Engineer: The target is a co-chaperone DjlA N-terminal domain-containing protein.

Target sequence: MDTRTAKCLLLTKVLVADGIMTENERGFLDGAMNRMGLSPDERRRVLNLDGWDDAEQALVGLSNEEKQELVGQLVDAASSDGRLSPLEAQMVKRISAALGVQS

Starting nanobody sequence: QVQLVESGGGLVQAGGSLRLSCAASGSISDDNNTGWYRQAPGKQRELVAAIILGIYIKYADSVKGRFTISRDNAKNTVYLQMNSLKPGDTAVYYCNLQQFTGGGYEDYWGQGTQVTVSS

The two are predicted to dock like this:
């Protein structure tokens, strides 16, 4: 799995943690997929969370700086007003622990 | 129940600096979100700066580079250092703590402190 798709899968997983992606969150996800140049098939995989359990492993090889930047991007996407839902917070903590990023 | 008490507001000339403090009556941890929000008359309350889960600091674009949020967990206190103040920064500044409790959260707000920037 390439890193572009893996990052978008993790982003989607955080944004749907409470079962509902807001219009603003969906717009953010669409923008991320556009900037990364995901194909229609890659976008379908992301939106269906297809292979998200492999996404963390695809990203384990990033540097610590890249992992911290990624976690910051996930938090930034999910917390437009500096606040998170409880399930979003839980998912970010889970991903951070799996990547070895200190909270 | 956590109580938040802001201090450090006041009147300052444009270009000046202020440091706001928010003392919490309970423990602040990396499992929480804490931050500063402001509301000018006739406007909606807006994010100024937040420390999110102890791992990410988010600033509003309008204050980035001028304001710095920080936290002292030993004192259960959150700070906002405001430099290069502009009249447009005039507002009531509120401290917020979003404390997660498993499947939910508690939301605490301070009473607010007035910041007035004169030209």
């Amino acid at each position: 799995m390439d890193t572009r798709t893996a990052k978008c899968l993790l982003l989607t997983k955080v944004l749907v943690a409470d079962g509902i992606m807001t219009e603003n969150e969906r717009g953010f996800l669409d923008g991320a997929m556009n900037r990364m140049g995901l194909s229609p098939d890659e976008r379908r995989r992301v939106l269906n969370l297809d292979g998200w359990d492999d996404a963390e492993q695809a990203l384990v090889g990033l540097s610590n700086e890249e992992k911290q930047e990624l976690v910051g991007q996930l938090v930034d996407a999910a917390s437009s007003d500096g606040r998170l839902s409880p399930l979003e917070a839980q998912m970010v903590k889970r991903i951070s622990a799996a990547l070895g990023v200190q909270s | 129940q956590v109580q938040l008490v802001e201090s450090g507001g006041g009147l300052v000339q444009a270009g000046g600096s202020l440091r706001l403090s928010c003392a919490a009556s309970g423990s602040i941890s990396d499992d929480n979100n804490t931050g500063w929000y402001r509301q000018a008359p006739g406007k909606q309350r807006e994010l100024v700066a937040a420390i999110i889960l102890g791992i990410y600091i988010k600033y509003a674009d309008s204050v980035k580079g001028r304001f710095t949020i920080s936290r002292d967990n030993a004192k259960n206190t959150v700070y906002l250092q405001m430099n290069s103040l502009k009249p447009g920064d005039t507002a009531v500044y509120y401290c917020n703590l979003q404390q997660f409790t498993g499947g939910g959260y508690e939301d605490y707000w301070g009473q607010g402190t007035q910041v007035t920037v004169s030209s």

Analyst: All structures and binding effects discussed here are computed, not measured.

Engineer: Numbering sequentially along each chain, the first mutant changes binder leucine 53 to isoleucine and isoleucine 55 to threonine, both in CDR2. What happens?

Analyst: Leu53 rests against target Leu84, Ala89, Val92 and Lys93, while Ile55 grazes a patch including target Val71 and Ser103. The mutant is predicted to bind far worse than the start. No reliable pose emerges, so contacts cannot show which mutation is responsible.

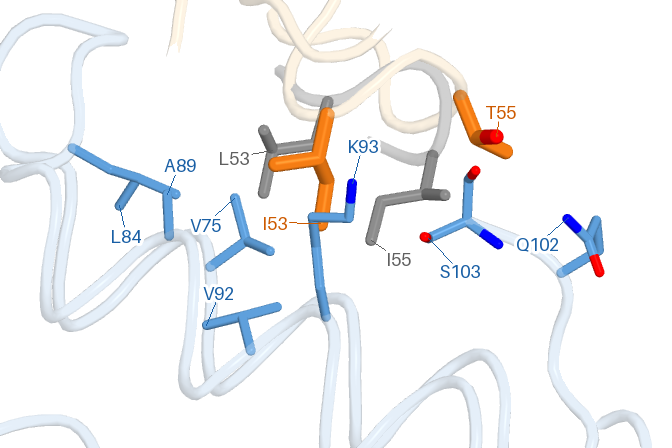
Leucine 53 to isoleucine and isoleucine 55 to threonine, with old side chains gray, new ones orange and target residues, including Leu84 and Val92, blue. These views use one predicted model apiece and draw its polar contacts as dashes; the description keeps to bonds found in a majority of the models.

Engineer: What about binder isoleucine 52 to valine?

Analyst: This CDR2 residue touches target Val75, Gly82 and Leu84. The mutant outperforms the start in silico and becomes the best design so far. Valine keeps those contacts, while hydrogen bonds appear from binder Asn33 to the target's Gly82 backbone and from binder Tyr56 to target Asp76. Shedding a carbon may let the surfaces settle closer.

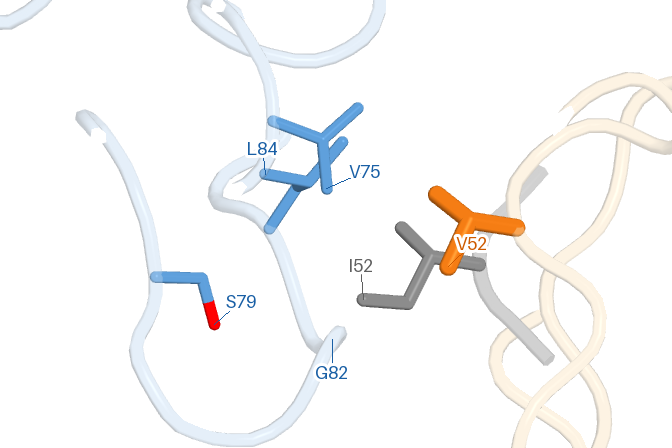
Isoleucine 52 to valine, beside target Val75, Gly82 and Leu84.

Engineer: Keeping Val52, what if we change binder asparagine 32 to aspartate and glycine 104 to serine?

Analyst: Asn32, in CDR1, has no lasting target contact, and Gly104, in CDR3, brushes target Pro86. Predicted binding is better, so both mutations carry forward. Neither new residue steadily touches the target, but binder framework residues Tyr37 and Trp109 now lean on target Asp81 and Arg83, respectively. The benefit may be indirect, and neither mutation can be singled out.

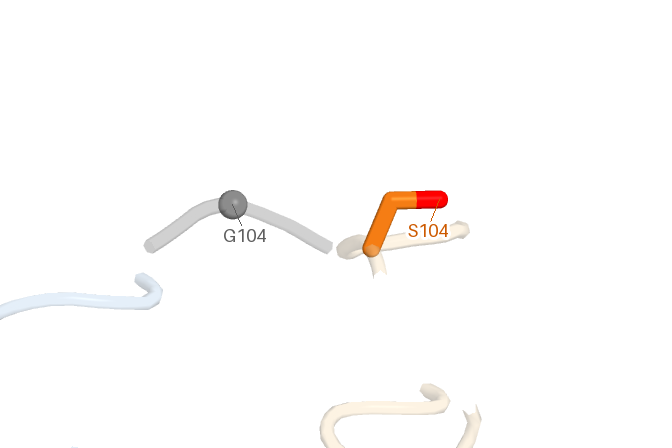
Glycine 104 to serine, with the old binder overlaid on the new pose and no target residue close enough to draw.

Engineer: And binder leucine 53 to tryptophan with glutamine 98 to tyrosine?

Analyst: Leu53 occupies the patch around target Val92. Gln98, in CDR3, lies against target Arg83 and hydrogen-bonds to the Leu84 backbone. In silico, this greatly underperforms the best design so far. The binder cannot be placed reliably, so crowding by the larger rings is only a guess.

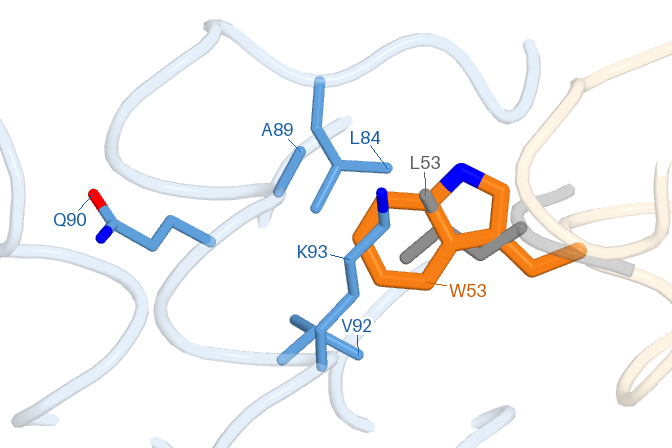
Leucine 53 to tryptophan, near target Leu84, Ala89, Val92 and Lys93.

Engineer: How about binder isoleucine 55 to glutamine and phenylalanine 100 to methionine?

Analyst: Ile55 now contacts target Val71 and Ser103, and Phe100, in CDR3, covers target Leu84, Pro86 and Ala89. This mutant is predicted to bind worse. Both replacements only skim the target, and binder Asn33 loses its hydrogen bond. Reduced nonpolar packing at either site could explain it.

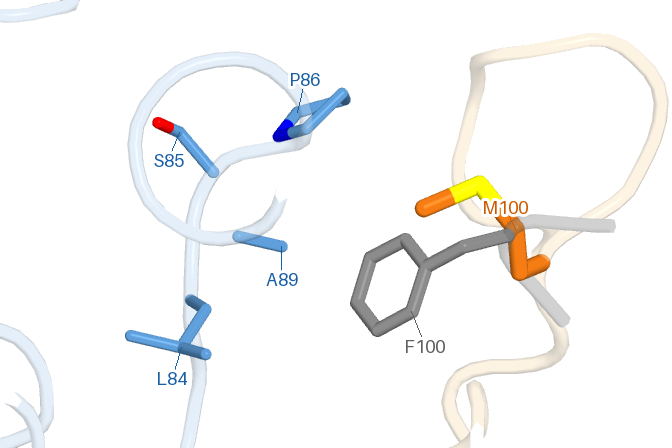
Phenylalanine 100 to methionine, near target Leu84, Pro86 and Ala89.

Engineer: What about binder isoleucine 55 to lysine with glutamine 98 to arginine?

Analyst: Ile55 meets target Val71 and Ser103, and Gln98 meets target Arg83 and Leu84. The pair underperforms by a wide margin in silico. Lys55 loses target Val71, while Arg98 keeps the backbone bond but puts positive charge beside target Arg83. Binder Leu53 also loses some packing. Repulsion and a poorer fit may both contribute.

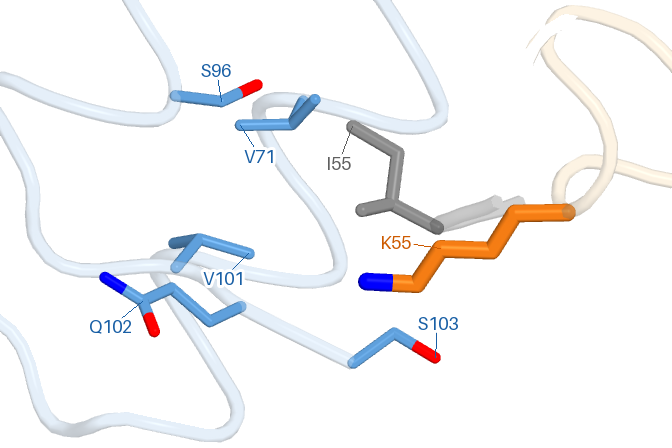
Isoleucine 55 to lysine, near target Val71 and Ser103.

Engineer: Suppose we change binder leucine 53 to tyrosine and tyrosine 56 to histidine?

Analyst: Leu53 touches target Leu84, Ala89, Val92 and Lys93. Tyr56 lies along target Gly72, Val75 and Asp76, hydrogen-bonding to the aspartate. Binding is predicted to be much worse. Tyr53 keeps target Val92 but trades the rest for Val71, Val75 and Ser103, and His56 retains only target Asp76. Tyrosine may be too large for leucine's site, and histidine covers less of the helix.

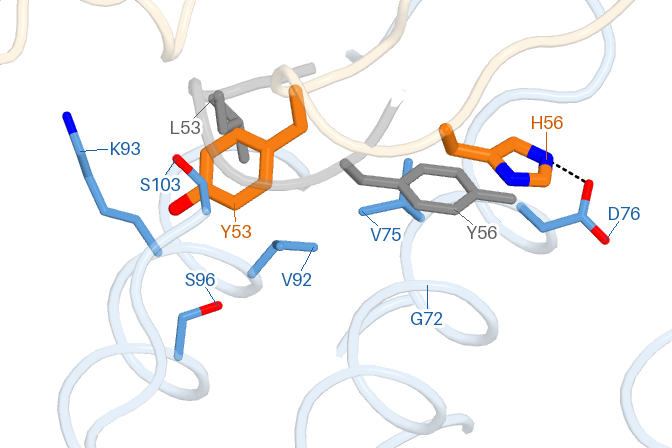
Leucine 53 to tyrosine and tyrosine 56 to histidine, near target Val75, Asp76 and Val92.

Engineer: What does binder glutamine 98 to arginine do alone?

Analyst: Replacing the neutral residue beside target Arg83 and Leu84, it underperforms in silico. The backbone bond survives, but like charges sit together and binder Asn96 loses its hydrogen bond to target Arg83, suggesting repulsion. The larger drop with binder Lys55 implies that lysine added its own cost.

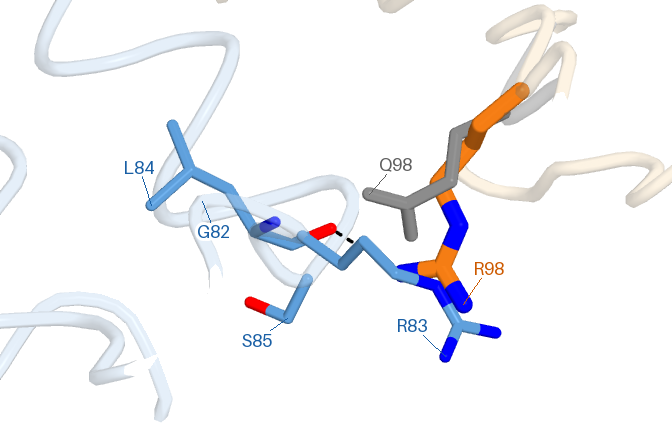
Glutamine 98 to arginine, beside target Arg83 and Leu84.

Engineer: And reverting binder valine 52 to isoleucine?

Analyst: Val52 nestles against target Val75, Gly82 and Leu84. The reversion is predicted to bind far worse. Isoleucine touches the same residues, but binder Asn33 loses its bond to target Gly82, and binder Tyr37 its packing against target Asp81. The extra bulk probably shifts the binder along this target loop.

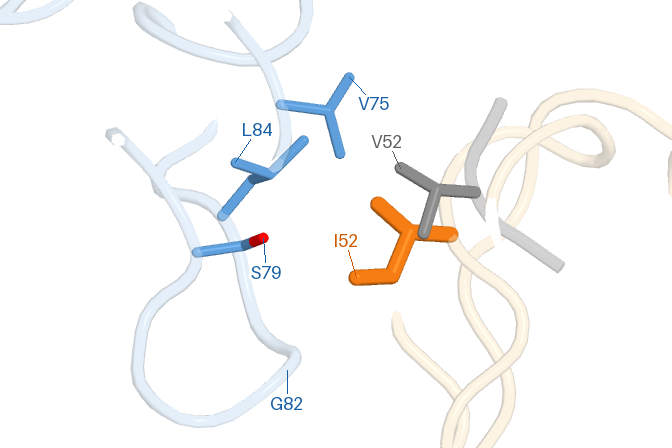
Valine 52 to isoleucine, near target Val75, Gly82 and Leu84.

Engineer: What if binder valine 52 to isoleucine comes with tyrosine 105 to serine?

Analyst: Val52 has those same neighbours, and Tyr105, in CDR3, rests on target Pro86. This mutant underperforms heavily in silico. Ser105 still reaches the proline, but binder Asn33 and Tyr56 lose their hydrogen bonds. Ile52 alone was very costly, so serine's effect is unclear.

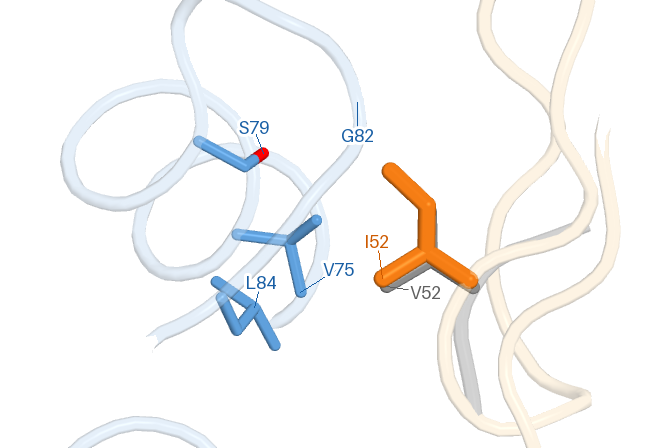
Valine 52 to isoleucine, with target Val75, Ser79, Gly82 and Leu84.

Engineer: How about binder phenylalanine 100 to isoleucine and tyrosine 105 to asparagine?

Analyst: Both rings touch target Pro86, and Phe100 also reaches target Leu84 and Ala89. The prediction is for worse binding. Asn105 holds on to the proline, but Ile100 keeps only target Ala89, and binder Gln98 stops packing against target Arg83. Isoleucine probably cannot span the patch as the ring does.

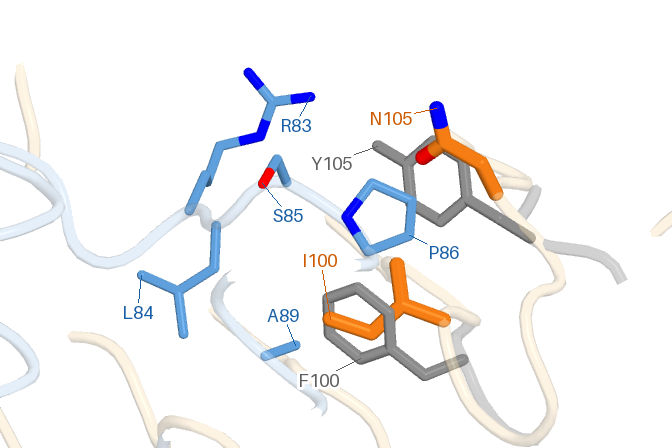
Phenylalanine 100 to isoleucine and tyrosine 105 to asparagine, near target Leu84, Pro86 and Ala89.

Engineer: And binder glycine 103 to serine with tyrosine 105 to serine?

Analyst: Gly103, in CDR3, makes no persistent contact, while Tyr105 sits on target Pro86. This outperforms the best design so far in silico, and both serines are kept. Binder Ser103 lightly touches target Pro86, Leu87 and Gln90, and Ser105 preserves the proline contact. The tyrosine ring seems dispensable, though these contacts do not clearly explain the gain.

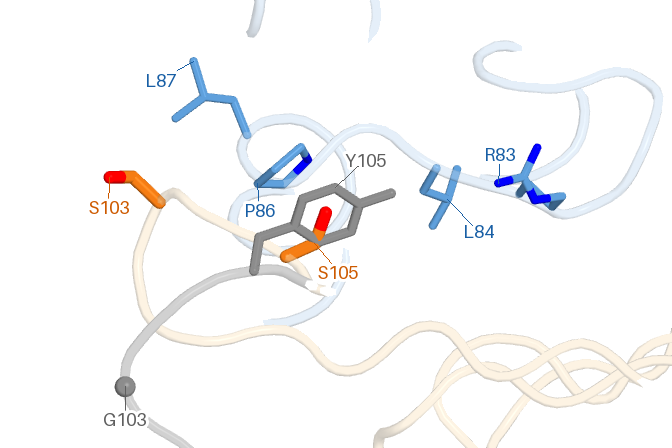
Glycine 103 to serine and tyrosine 105 to serine, near target Pro86 and Leu87.

Engineer: From there, what about binder isoleucine 55 to proline and serine 103 to aspartate?

Analyst: Ile55 now contacts target Val71 and the target's tail, Val101, Gln102 and Ser103. The binder's own Ser103 grazes target Pro86, Leu87 and Gln90. Predicted binding is far worse. Asp103 keeps those light contacts, but Pro55 only brushes the tail, and binder Tyr56 loses target Asp76. Proline may distort CDR2, although the added charge could also matter.

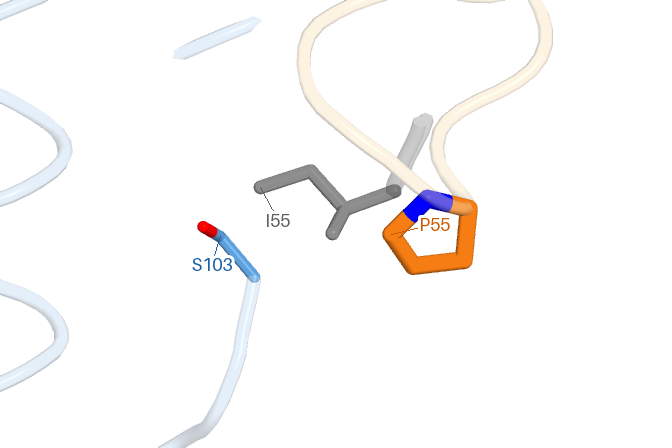
Isoleucine 55 to proline, near target Ser103, with the old binder overlaid on the new pose.

Engineer: What about binder isoleucine 55 to leucine?

Analyst: Ile55 lies against target Val71 and the tail. The mutant is predicted to bind about equally well, so isoleucine stays. Leucine keeps those contacts, and its backbone gains a hydrogen bond to target Gln68. A similarly sized hydrophobic residue seems to suffice.

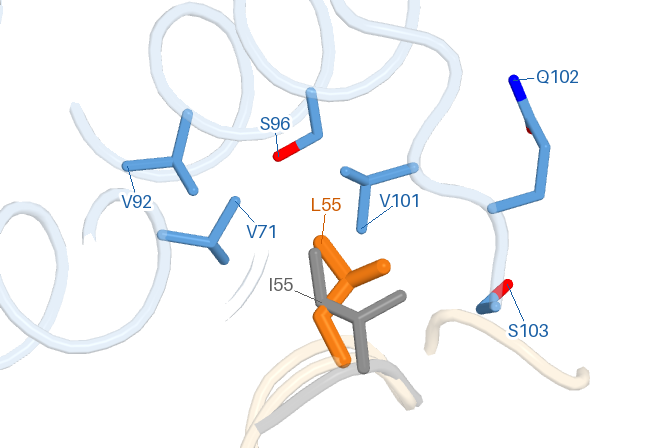
Isoleucine 55 to leucine, near target Val71, Val101, Gln102 and Ser103.

Engineer: And binder phenylalanine 100 to leucine with serine 104 to phenylalanine?

Analyst: Phe100 spans target Leu84, Pro86 and Ala89, while Ser104 just reaches that proline. In silico, the mutant underperforms severely. Leu100 retains only the alanine, Phe104 adds no packing, and binder Asn96 loses its bond to target Arg83. This fits a need for the ring at position 100, though no mutant changes it alone.

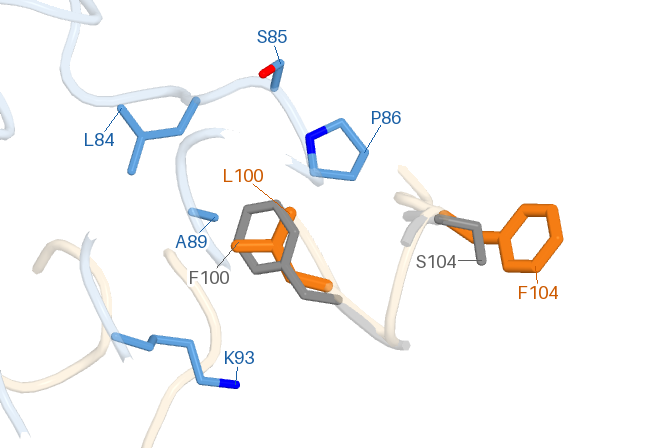
Phenylalanine 100 to leucine and serine 104 to phenylalanine, near target Leu84, Pro86 and Ala89.

Engineer: What does binder valine 52 to isoleucine do in the present design?

Analyst: Val52 still contacts target Val75, Gly82 and Leu84. The mutant is predicted to bind much worse. Those contacts persist, but the binder again loses the Asn33 hydrogen bond and Tyr37's packing against target Asp81, and Leu53 slips off target Ala89. Space here appears tight.

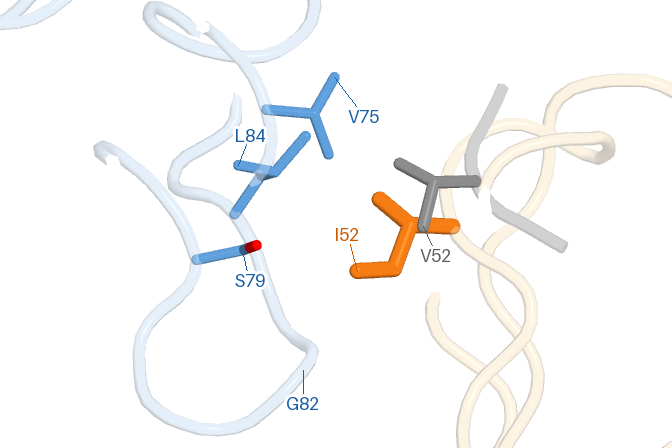
Valine 52 to isoleucine, beside target Val75, Gly82 and Leu84.

Engineer: Which design is best overall?

Analyst: It combines binder asparagine 32 to aspartate, isoleucine 52 to valine, glycines 103 and 104 to serine, and tyrosine 105 to serine. It is predicted to bind far better than the start, with a confidently modelled interface.

Final sequence: QVQLVESGGGLVQAGGSLRLSCAASGSISDDDNTGWYRQAPGKQRELVAAIVLGIYIKYADSVKGRFTISRDNAKNTVYLQMNSLKPGDTAVYYCNLQQFTGSSSEDYWGQGTQVTVSS

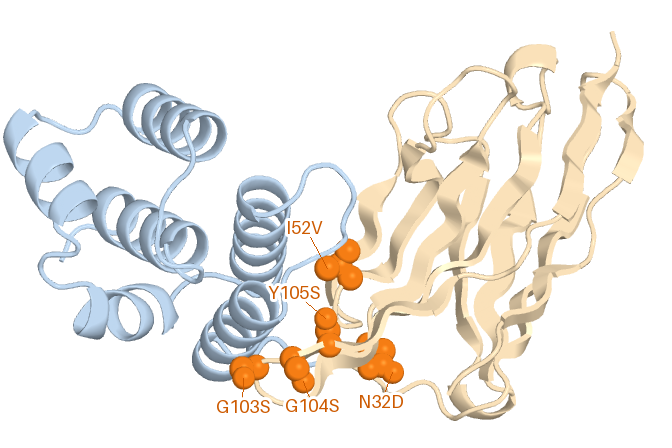
The whole final complex, with the target pale blue, the binder pale orange and side chains that differ from the start as orange spheres.

Engineer: What does this target want from a binder?

Analyst: The predictions favor closely fitted hydrophobic side chains. The clearest case is binder Val52, against target Val75, Gly82 and Leu84. Binder position 55 accepts isoleucine or leucine beside target Val71 and the tail. Paired mutations also suggest keeping Leu53 by target Val92, Tyr56 along target Val75 and Asp76, and Phe100 across target Leu84, Pro86 and Ala89. Small serines suit binder positions 103 to 105.

Around that core, the models favor complementary polar partners. Target Arg83 is met by binder Asn96, neutral Gln98 and acidic Asp107. Binder Asp31 and Lys58, neither of them varied, form salt bridges with target Lys93 and Asp76, respectively.

The predictions argue against extra bulk at binder position 52 and positive charge at 98 and, less directly, against replacing Leu53 or Phe100 or putting polar residues or proline at 55.